# Antibody Fv substitutions against a Pseudomonas DUF294 protein

The target was a DUF294 domain-containing protein from Pseudomonas, possibly a single domain of it. The site combined loops, chiefly at the N-terminus, with a helical surface bearing arginines and leucines.

Target sequence: MLARKNGEKATLDLKVQGLTPFVDGARLLALANGIGAINTLERLRQLVSKQVIEPLDGAAYEEAYHFIQQTRMQQHQRQTRENQPYSNRVDPDSLNHLDRRILRESLRQAQRLQSSLALRYQL

Starting Fv: VH: EVQLVESGGGLVQPGGSLRLSCAASGFYIDFRAMHWVRQAPGKGLEWVASISVLEDSTSYADSVKGRFTISADTSKNTAYLQMNSLRAEDTAVYYCARDQKLVLDEESYPSGFDYWGQGTLVTVSS VL: DIQMTQSPSSLSASVGDRVTITCRASQSIGNNLAWYQQKPGKAPKLLIYSADSLQSGVPSRFSGSRSGTDFTLTISSLQPEDFATYYCQQNYNSLILTFGQGTKVEIK

This is the structural model for those sequences.
């Protein structure tokens, strides 16, 4: 584990903590169930169609994935405007109240998917 | 500037109740654990309760379990400690503290309480 | 429950002295230990996290170390502002925490 350098404000890595659970989870499930799609959202939709994922869970995963991607793109747009290096990290204190609430729920969905995979595959 | 301000302390009879508040500013409590720590007069620090809004989880010291409830209101950026069935041994200064670790960010921050409030005194006496 | 045994309970020292305070955990906690300083009438202040990492803004005369379940806070050259009470805290379980009983450092 890497510690934050002294004086740096703490940030969240939207790719590692937000997106990767959906990408890796959808890939694992798609391969295990004979789904040839490679796009994460298409994998999730076909997993629901094959009843591998409950419809309400699948809808929540898609919404979470979309919101995290949207937040990441907004950070990249800001970084471009400010001539900063691209980063997948967000300062959660920079978000308004609604976006903080949605981000919290989106990250909870990522955790739920990871937990369901751990249970399903006895990890 | 990160700041935590406790309020709601006071004198209460045994068996009574109080609700403490911890108003946060300079950060949002949505993604960090918040803690209550108490200190009886002339004594050491005792952890009381913790809440993680993101993980939707709470924990309590055995000495307060079943009597105290920690909660948070993210729209007011405030943590609370509801204290019921108070006893003389609950007499203490109650501090709230912020965990420096962002919840779910194991890679960048280990735990530690980097900001504390000034404390609010609770006296439980007949 | 993980118990933290802190020693000594108090000590007297002069400005310039090297001061060592120890804390022993009742079981292995890895590096999940923090040190705090508290002055009378004030809230505690974080000095060390992860057993040996110096918090931002804390003077370099403070250091922490670990040997197994034994943890040490060292002040290399005591200053007048360092007379205070010091606490260790285990944070091995992220939501269940235990403080040591404290060490009061007094002027000789």
């Amino acid at each position: 584990m890497l510690a934050r350098k002294n004086g740096e404000k703490a940030t969240l890595d939207l790719k590692v903590q937000g997106l990767t659970p959906f990408v890796d989870g959808a890939r694992l499930l798609a391969l295990a169930n004979g789904i040839g799609a490679i796009n994460t959202l298409e994998r999730l939709r076909q997993l629901v169609s094959k009843q591998v994922i409950e419809p309400l869970d699948g809808a929540a995963y898609e919404e979470a994935y979309h919101f995290i991607q949207q937040t990441r793109m907004q950070q990249h747009q800001r970084q471009t405007r400010e001539n900063q290096p691209y980063s997948n990290r967000v300062d959660p204190d920079s978000l308004n109240h609604l976006d903080r609430r949605i981000l919290r729920e989106s990250l909870r969905q990522a955790q739920r998917l990871q937990s369901s995979l751990a249970l399903r595959y006895q990890l | 500037e990160v700041q935590l301000v406790e309020s709601g302390g006071g004198l209460v009879q045994p068996g009574g109740s109080l609700r403490l508040s911890c108003a946060a500013s300079g950060f949002y409590i949505d993604f960090r654990a918040m803690h209550w720590v108490r200190q009886a007069p002339g004594k050491g620090l005792e952890w009381v309760a913790s809440i993680s809004v993101l993980e939707d989880s709470t924990s309590y010291a055995d000495s307060v379990k079943g009597r105290f409830t920690i909660s948070a209101d993210t729209s007011k950026n405030t943590a609370y400690l509801q204290m019921n069935s108070l006893r003389a041994e609950d007499t203490a200064v109650y501090y709230c503290a912020r965990d420096q670790k962002l919840v779910l960010d194991e890679e960048s921050y280990p735990s530690g309480f980097d900001y504390w409030g000034q404390g609010t005194l609770v006296t439980v006496s007949s | 429950d993980i118990q933290m045994t802190q020693s000594p309970s108090s000590l007297s020292a002069s400005v310039g002295d090297r001061v060592t305070i120890t804390c022993r955990a009742s079981q292995s906690i890895g590096n999940n230990l923090a040190w705090y300083q508290q002055k009378p009438g004030k809230a505690p202040k974080l000095l060390i996290y992860s057993a040996d990492s110096l918090q931002s803004g804390v003077p370099s005369r403070f250091s922490g170390s670990r040997s197994g379940t034994d943890f040490t806070l060292t002040i290399s050259s005591l200053q007048p502002e360092d007379f205070a009470t010091y606490y260790c805290q285990q944070n091995y379980n992220s939501l269940i925490l235990t403080f040591g009983q404290g060490t009061k450092v007094e002027i000789k």

All structures and outcomes were computed, not measured. Numbering is sequential along each chain; binder residues are marked heavy or light, and unmarked residues belong to the target. Each trial was compared with the template, the best design up to that point.

(1) In the model, heavy p.Tyr28Leu with heavy p.Ser108Asn appeared to leave the binder far worse at binding. Heavy Tyr28, in CDR-H1, had rested against Asp93 and Arg100, while heavy Ser108, in CDR-H3, had shared a backbone hydrogen bond with Leu2. The variant could not be placed reliably, so its contacts were unknown.

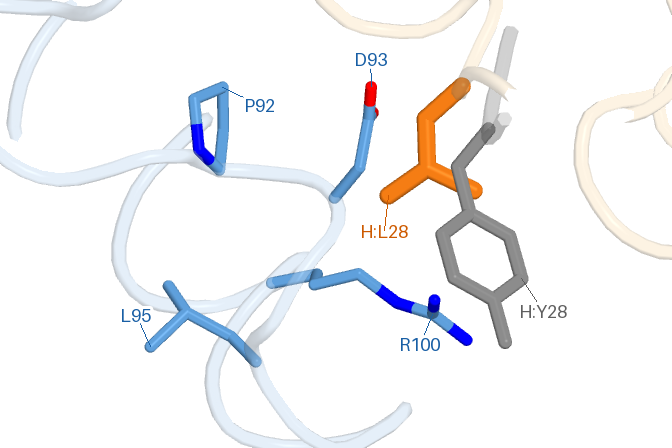
Heavy p.Tyr28Leu near Asp93 and Arg100, with the old side chain gray, the new one orange and target residues blue. In every panel, a dashed line is a polar contact in that particular model; the discussion ignores those that don't recur across predictions.

(2) With heavy p.Tyr28Leu and heavy p.Tyr109His, the target was predicted to be held far more weakly. Heavy Tyr109, in CDR-H3, had lain against Arg4 and Ala10, so the pair altered aromatic contacts at two parts of the site. No dependable binding arrangement emerged.

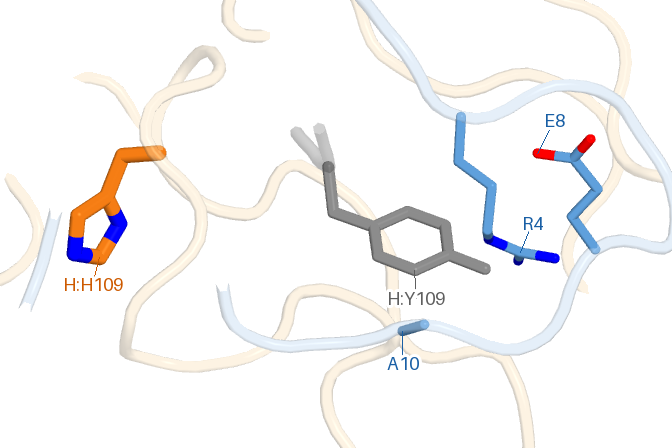
Heavy p.Tyr109His, overlaid on the template's pose, near Arg4 and Ala10.

(3) Heavy p.Arg32Phe with heavy p.Tyr109Asp greatly weakened predicted binding. Heavy Arg32, in CDR-H1, had only grazed Ala10. Aspartate at heavy 109 offered a charge complementary to Arg4 but gave up the ring that had packed there. The modelled complex was uncertain, and neither substitution could be blamed separately.

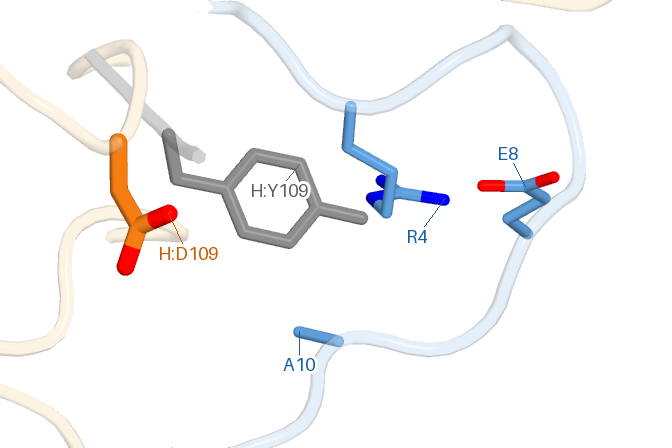
Heavy p.Tyr109Asp, overlaid on the template's pose, near Arg4 and Ala10.

(4) Adding heavy p.Tyr28Gly and light p.Ser56His was expected to make binding weaker. Glycine kept the backbone hydrogen bond to Asp93 but lost the packing against Asp93 and Arg100, and heavy Asp30 stopped packing against Arg104. Light His56, in CDR-L2, met Asn6 and Gly7 more fully than serine had, apparently without compensating.

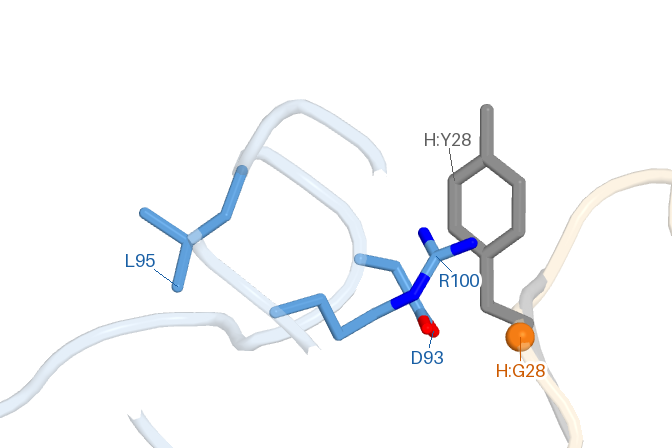
Heavy p.Tyr28Gly near Asp93 and Arg100.

(5) In the model, heavy p.Ser108Gln with light p.Tyr49Trp left binding about the same. Heavy 108 exchanged its backbone hydrogen bond with Leu2 for a hydrogen bond to Arg89. In the framework, light Trp49 leaned on Arg4, which tyrosine had scarcely reached. Gains and losses may have cancelled, and the template was retained.

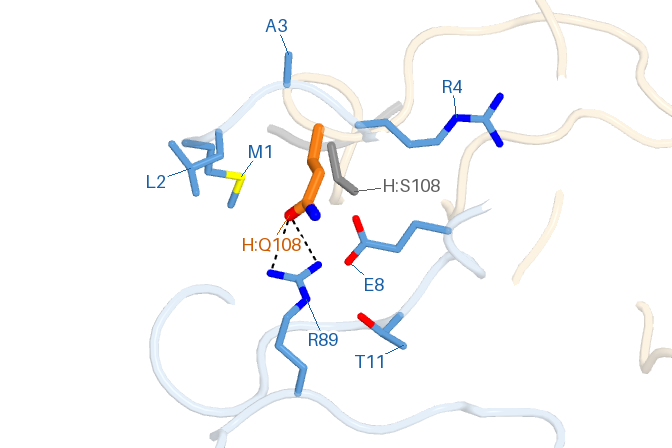
Heavy p.Ser108Gln near Leu2, Arg4 and Arg89.

(6) With heavy p.Leu104Gly and heavy p.Glu107Ser, the target was predicted to be held about equally tightly. Heavy 104 lost its packing against Gln111 and merely brushed Gln17, while heavy 107 traded marginal contact with Met1 and Leu2 for marginal contact with Arg89. Neither CDR-H3 side chain seemed essential here, but the pair was not adopted.

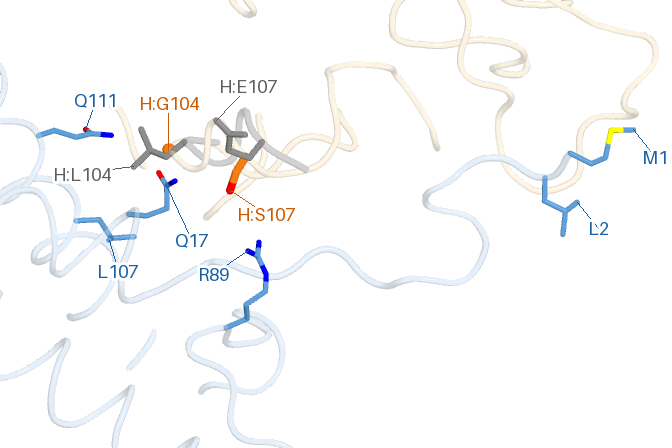
Heavy p.Leu104Gly and p.Glu107Ser near Gln17, Arg89 and Gln111.

(7) Heavy p.Phe31Pro with heavy p.Glu107Ser greatly weakened predicted binding. Heavy Phe31, in CDR-H1, had nestled among Leu12, Pro92, Arg100, Leu103 and Arg104; the variant had no reliable placement. Because the serine was tolerated in trial 6, proline was the likelier cause, as it removed a large hydrophobic ring and constrained the backbone.

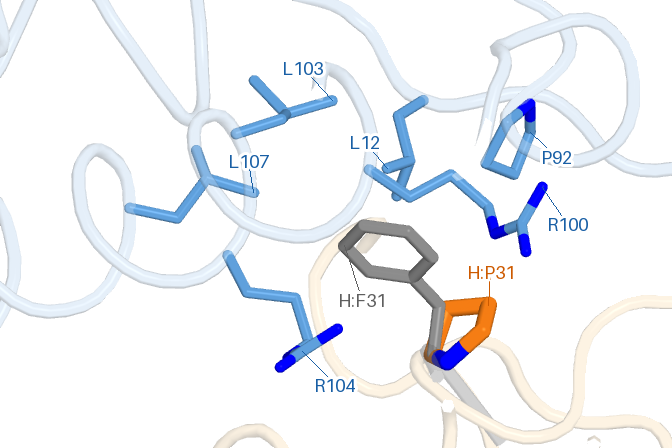
Heavy p.Phe31Pro, overlaid on the template's pose, near Leu12, Pro92 and Leu103.

(8) Adding heavy p.Asp105Glu was expected to make binding tighter. Aspartate at this CDR-H3 position had only skimmed Gln17, whereas glutamate formed a salt bridge with Arg4. The extra methylene probably brought the same negative charge within reach of the arginine. This variant became the template.

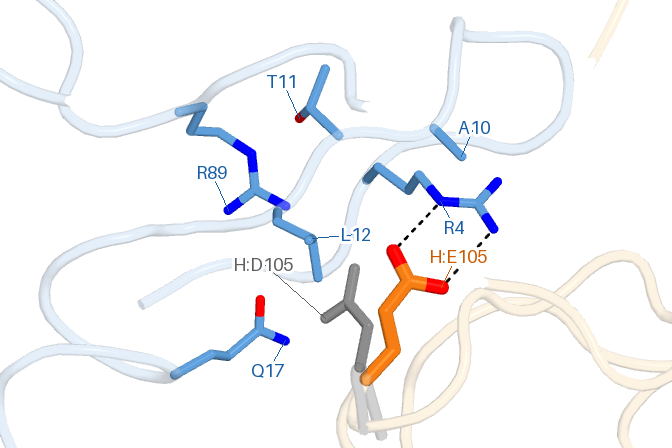
Heavy p.Asp105Glu near Arg4, Gln17 and Arg89.

(9) In the model, heavy p.Tyr28Leu alone left the binder far worse at binding. No trustworthy pose was found, suggesting that this substitution could have accounted for trials 1 and 2. Branched leucine may fit Asp93 and Arg100 less well than a flat ring, although the contacts did not explain why the glycine variant in trial 4 suffered less.

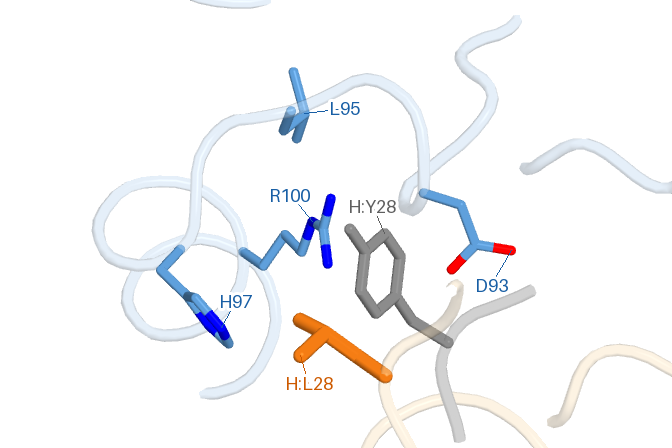
Heavy p.Tyr28Leu near Asp93, His97 and Arg100.

(10) With heavy p.Tyr28Phe and heavy p.Glu105Asp, the target was predicted to be held more weakly. Phenylalanine preserved the tyrosine's contacts. Heavy Asp105 gave up the Arg4 salt bridge for one with Arg89 and packing against Gln17, and heavy Leu102 lost Pro92. Reversing trial 8 plausibly explained the decline, though a cost from the missing hydroxyl was not excluded.

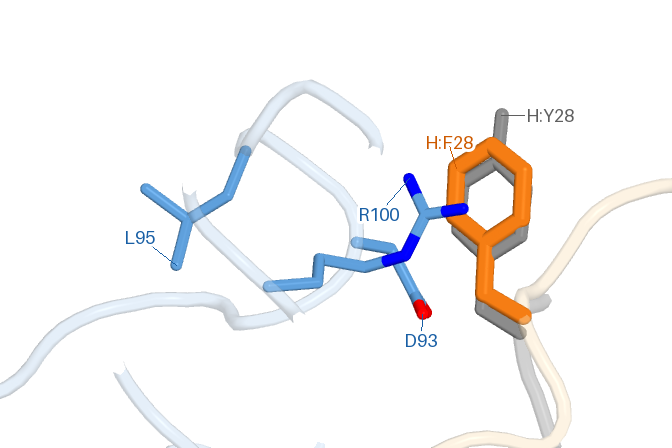
Heavy p.Tyr28Phe near Asp93 and Arg100.

(11) Heavy p.Pro110Gln with heavy p.Phe113Leu improved predicted binding. Heavy Pro110 had rested on Arg4, but glutamine made no stable contact, nor did either residue at heavy 113. Heavy Ser108, however, gained packing against Leu2, perhaps because CDR-H3 settled differently. Both substitutions entered the template, their separate contributions unresolved.

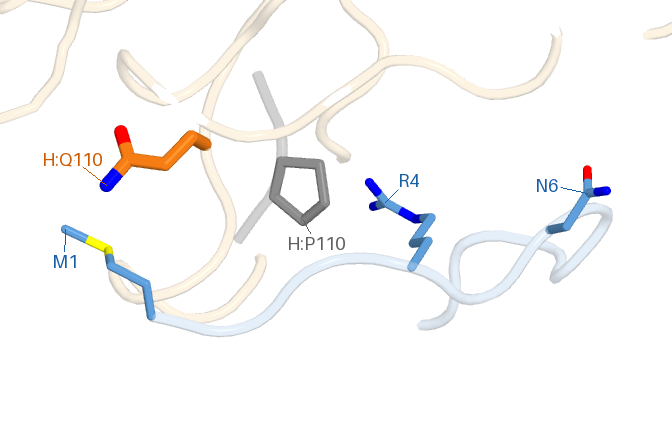
Heavy p.Pro110Gln near Met1, Arg4 and Asn6.

(12) Adding heavy p.Ala33Val and light p.Ser56Asn was expected to make binding tighter. Heavy 33, in CDR-H1, had no consistent target contact before or after. Light 56 went from hydrogen bonding with Asn6 to packing against it, and heavy Leu104 lost a backbone hydrogen bond to Gln17. These contacts did not explain the gain. Both substitutions were carried forward.

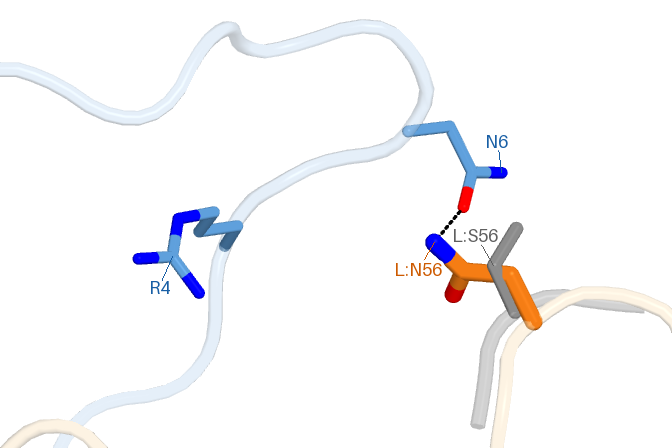
Light p.Ser56Asn near Arg4 and Asn6.

(13) In the model, light p.Asp52Met appeared to leave the binder no better or worse. The CDR-L2 aspartate had hardly reached Met1, and methionine found no lasting partner, so the position seemed peripheral. The template was unchanged.

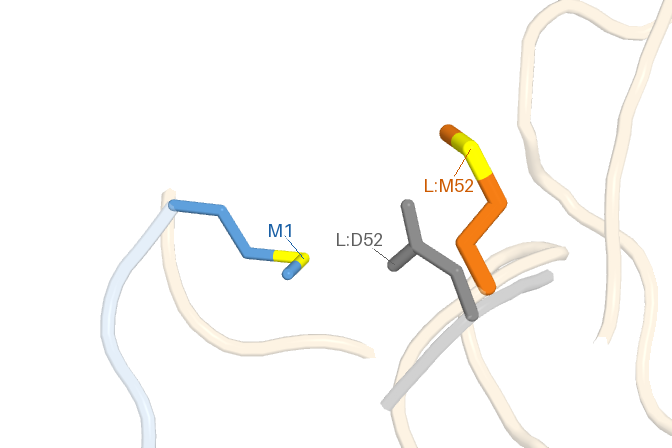
Light p.Asp52Met near Met1.

(14) With light p.Asn56Leu, the target was predicted to be held about equally tightly. Leucine lay against Asn6 as the similarly sized asparagine had, suggesting that this contact did not require a polar group. The template kept asparagine.

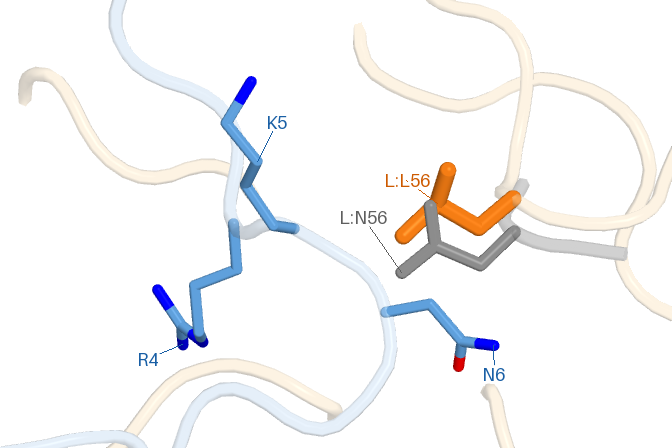
Light p.Asn56Leu near Arg4, Lys5 and Asn6.

(15) Heavy p.Tyr28Arg with light p.Tyr49Asn greatly weakened predicted binding. Heavy Arg28 retained the tyrosine's contacts but placed a positive charge beside Arg100. Packing was lost between heavy Asp30 and Arg104 and between heavy Leu54 and Leu107, while light 49 lost a faint contact with Ala3. Charge repulsion was a plausible cause, though neither substitution was tested alone.

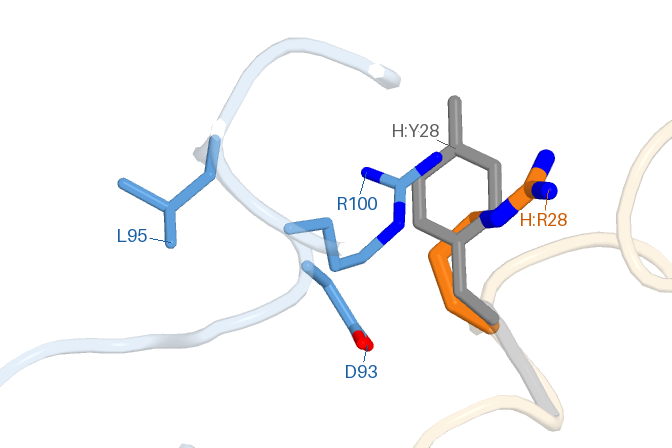
Heavy p.Tyr28Arg near Asp93 and Arg100.

(16) Adding heavy p.Leu102Thr and heavy p.Glu106Asp, both in CDR-H3, was expected to make binding far weaker. Heavy Leu102 had fitted against Ala10, Thr11, Leu12 and Pro92; the smaller, polar threonine only grazed Leu12. Heavy Glu106 had formed a salt bridge with Arg89, despite lying near negatively charged Asp13, whereas aspartate just brushed Met1. Heavy Glu105 also lost its bridge to Arg4, and heavy Ser108 its hold on Leu2, suggesting that the pair disturbed the wider loop.

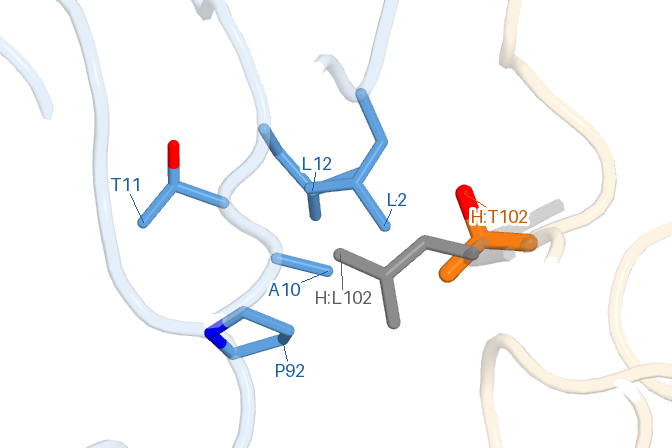
Heavy p.Leu102Thr near Ala10, Thr11, Leu12 and Pro92.

The best design came from trial 12 and carried heavy p.Ala33Val, p.Asp105Glu, p.Pro110Gln and p.Phe113Leu, together with light p.Ser56Asn. It was predicted to bind far better than the starting Fv, with a confidently modelled interface.

Final Fv: VH: EVQLVESGGGLVQPGGSLRLSCAASGFYIDFRVMHWVRQAPGKGLEWVASISVLEDSTSYADSVKGRFTISADTSKNTAYLQMNSLRAEDTAVYYCARDQKLVLEEESYQSGLDYWGQGTLVTVSS VL: DIQMTQSPSSLSASVGDRVTITCRASQSIGNNLAWYQQKPGKAPKLLIYSADSLQNGVPSRFSGSRSGTDFTLTISSLQPEDFATYYCQQNYNSLILTFGQGTKVEIK

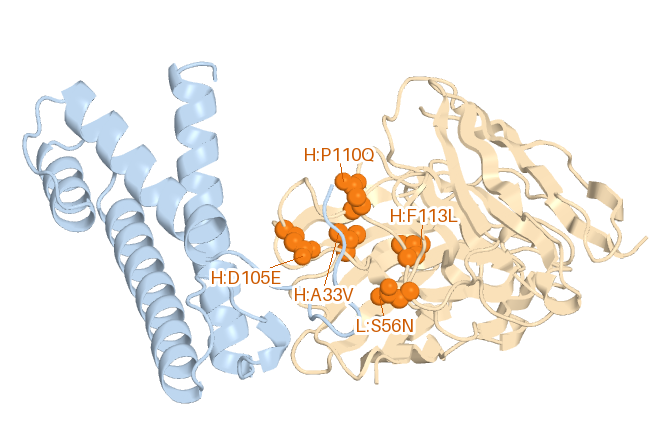
The final complex, with the target pale blue, the binder pale orange and side chains that differ from the start as orange spheres.

On the target's helical surface, the predictions favored aromatic and acidic side chains: heavy Tyr28 against Asp93 and Arg100, heavy Phe31 in the patch around Leu12, Pro92 and Leu103, and heavy Asp30 paired with Arg100 and Arg104. Heavy Val53 and Leu54 added packing and backbone hydrogen bonds to Arg108, although, like heavy Asp30, they were never varied.

Along the target's loops, the predictions favored hydrophobic leucine at heavy 102 and glutamates at heavy 105 and 106, long enough to reach Arg4 and Arg89; of these, only heavy 105 was tested alone. The paired substitutions at heavy 110 and 113, and at heavy 33 and light 56, were also favored, while light 52 and 56 tolerated hydrophobic replacements. The clearest change to avoid was leucine at heavy 28. Evidence from paired substitutions also argued against glycine or arginine there, proline at heavy 31, aspartate at heavy 109, and shorter side chains at heavy 102 and 106.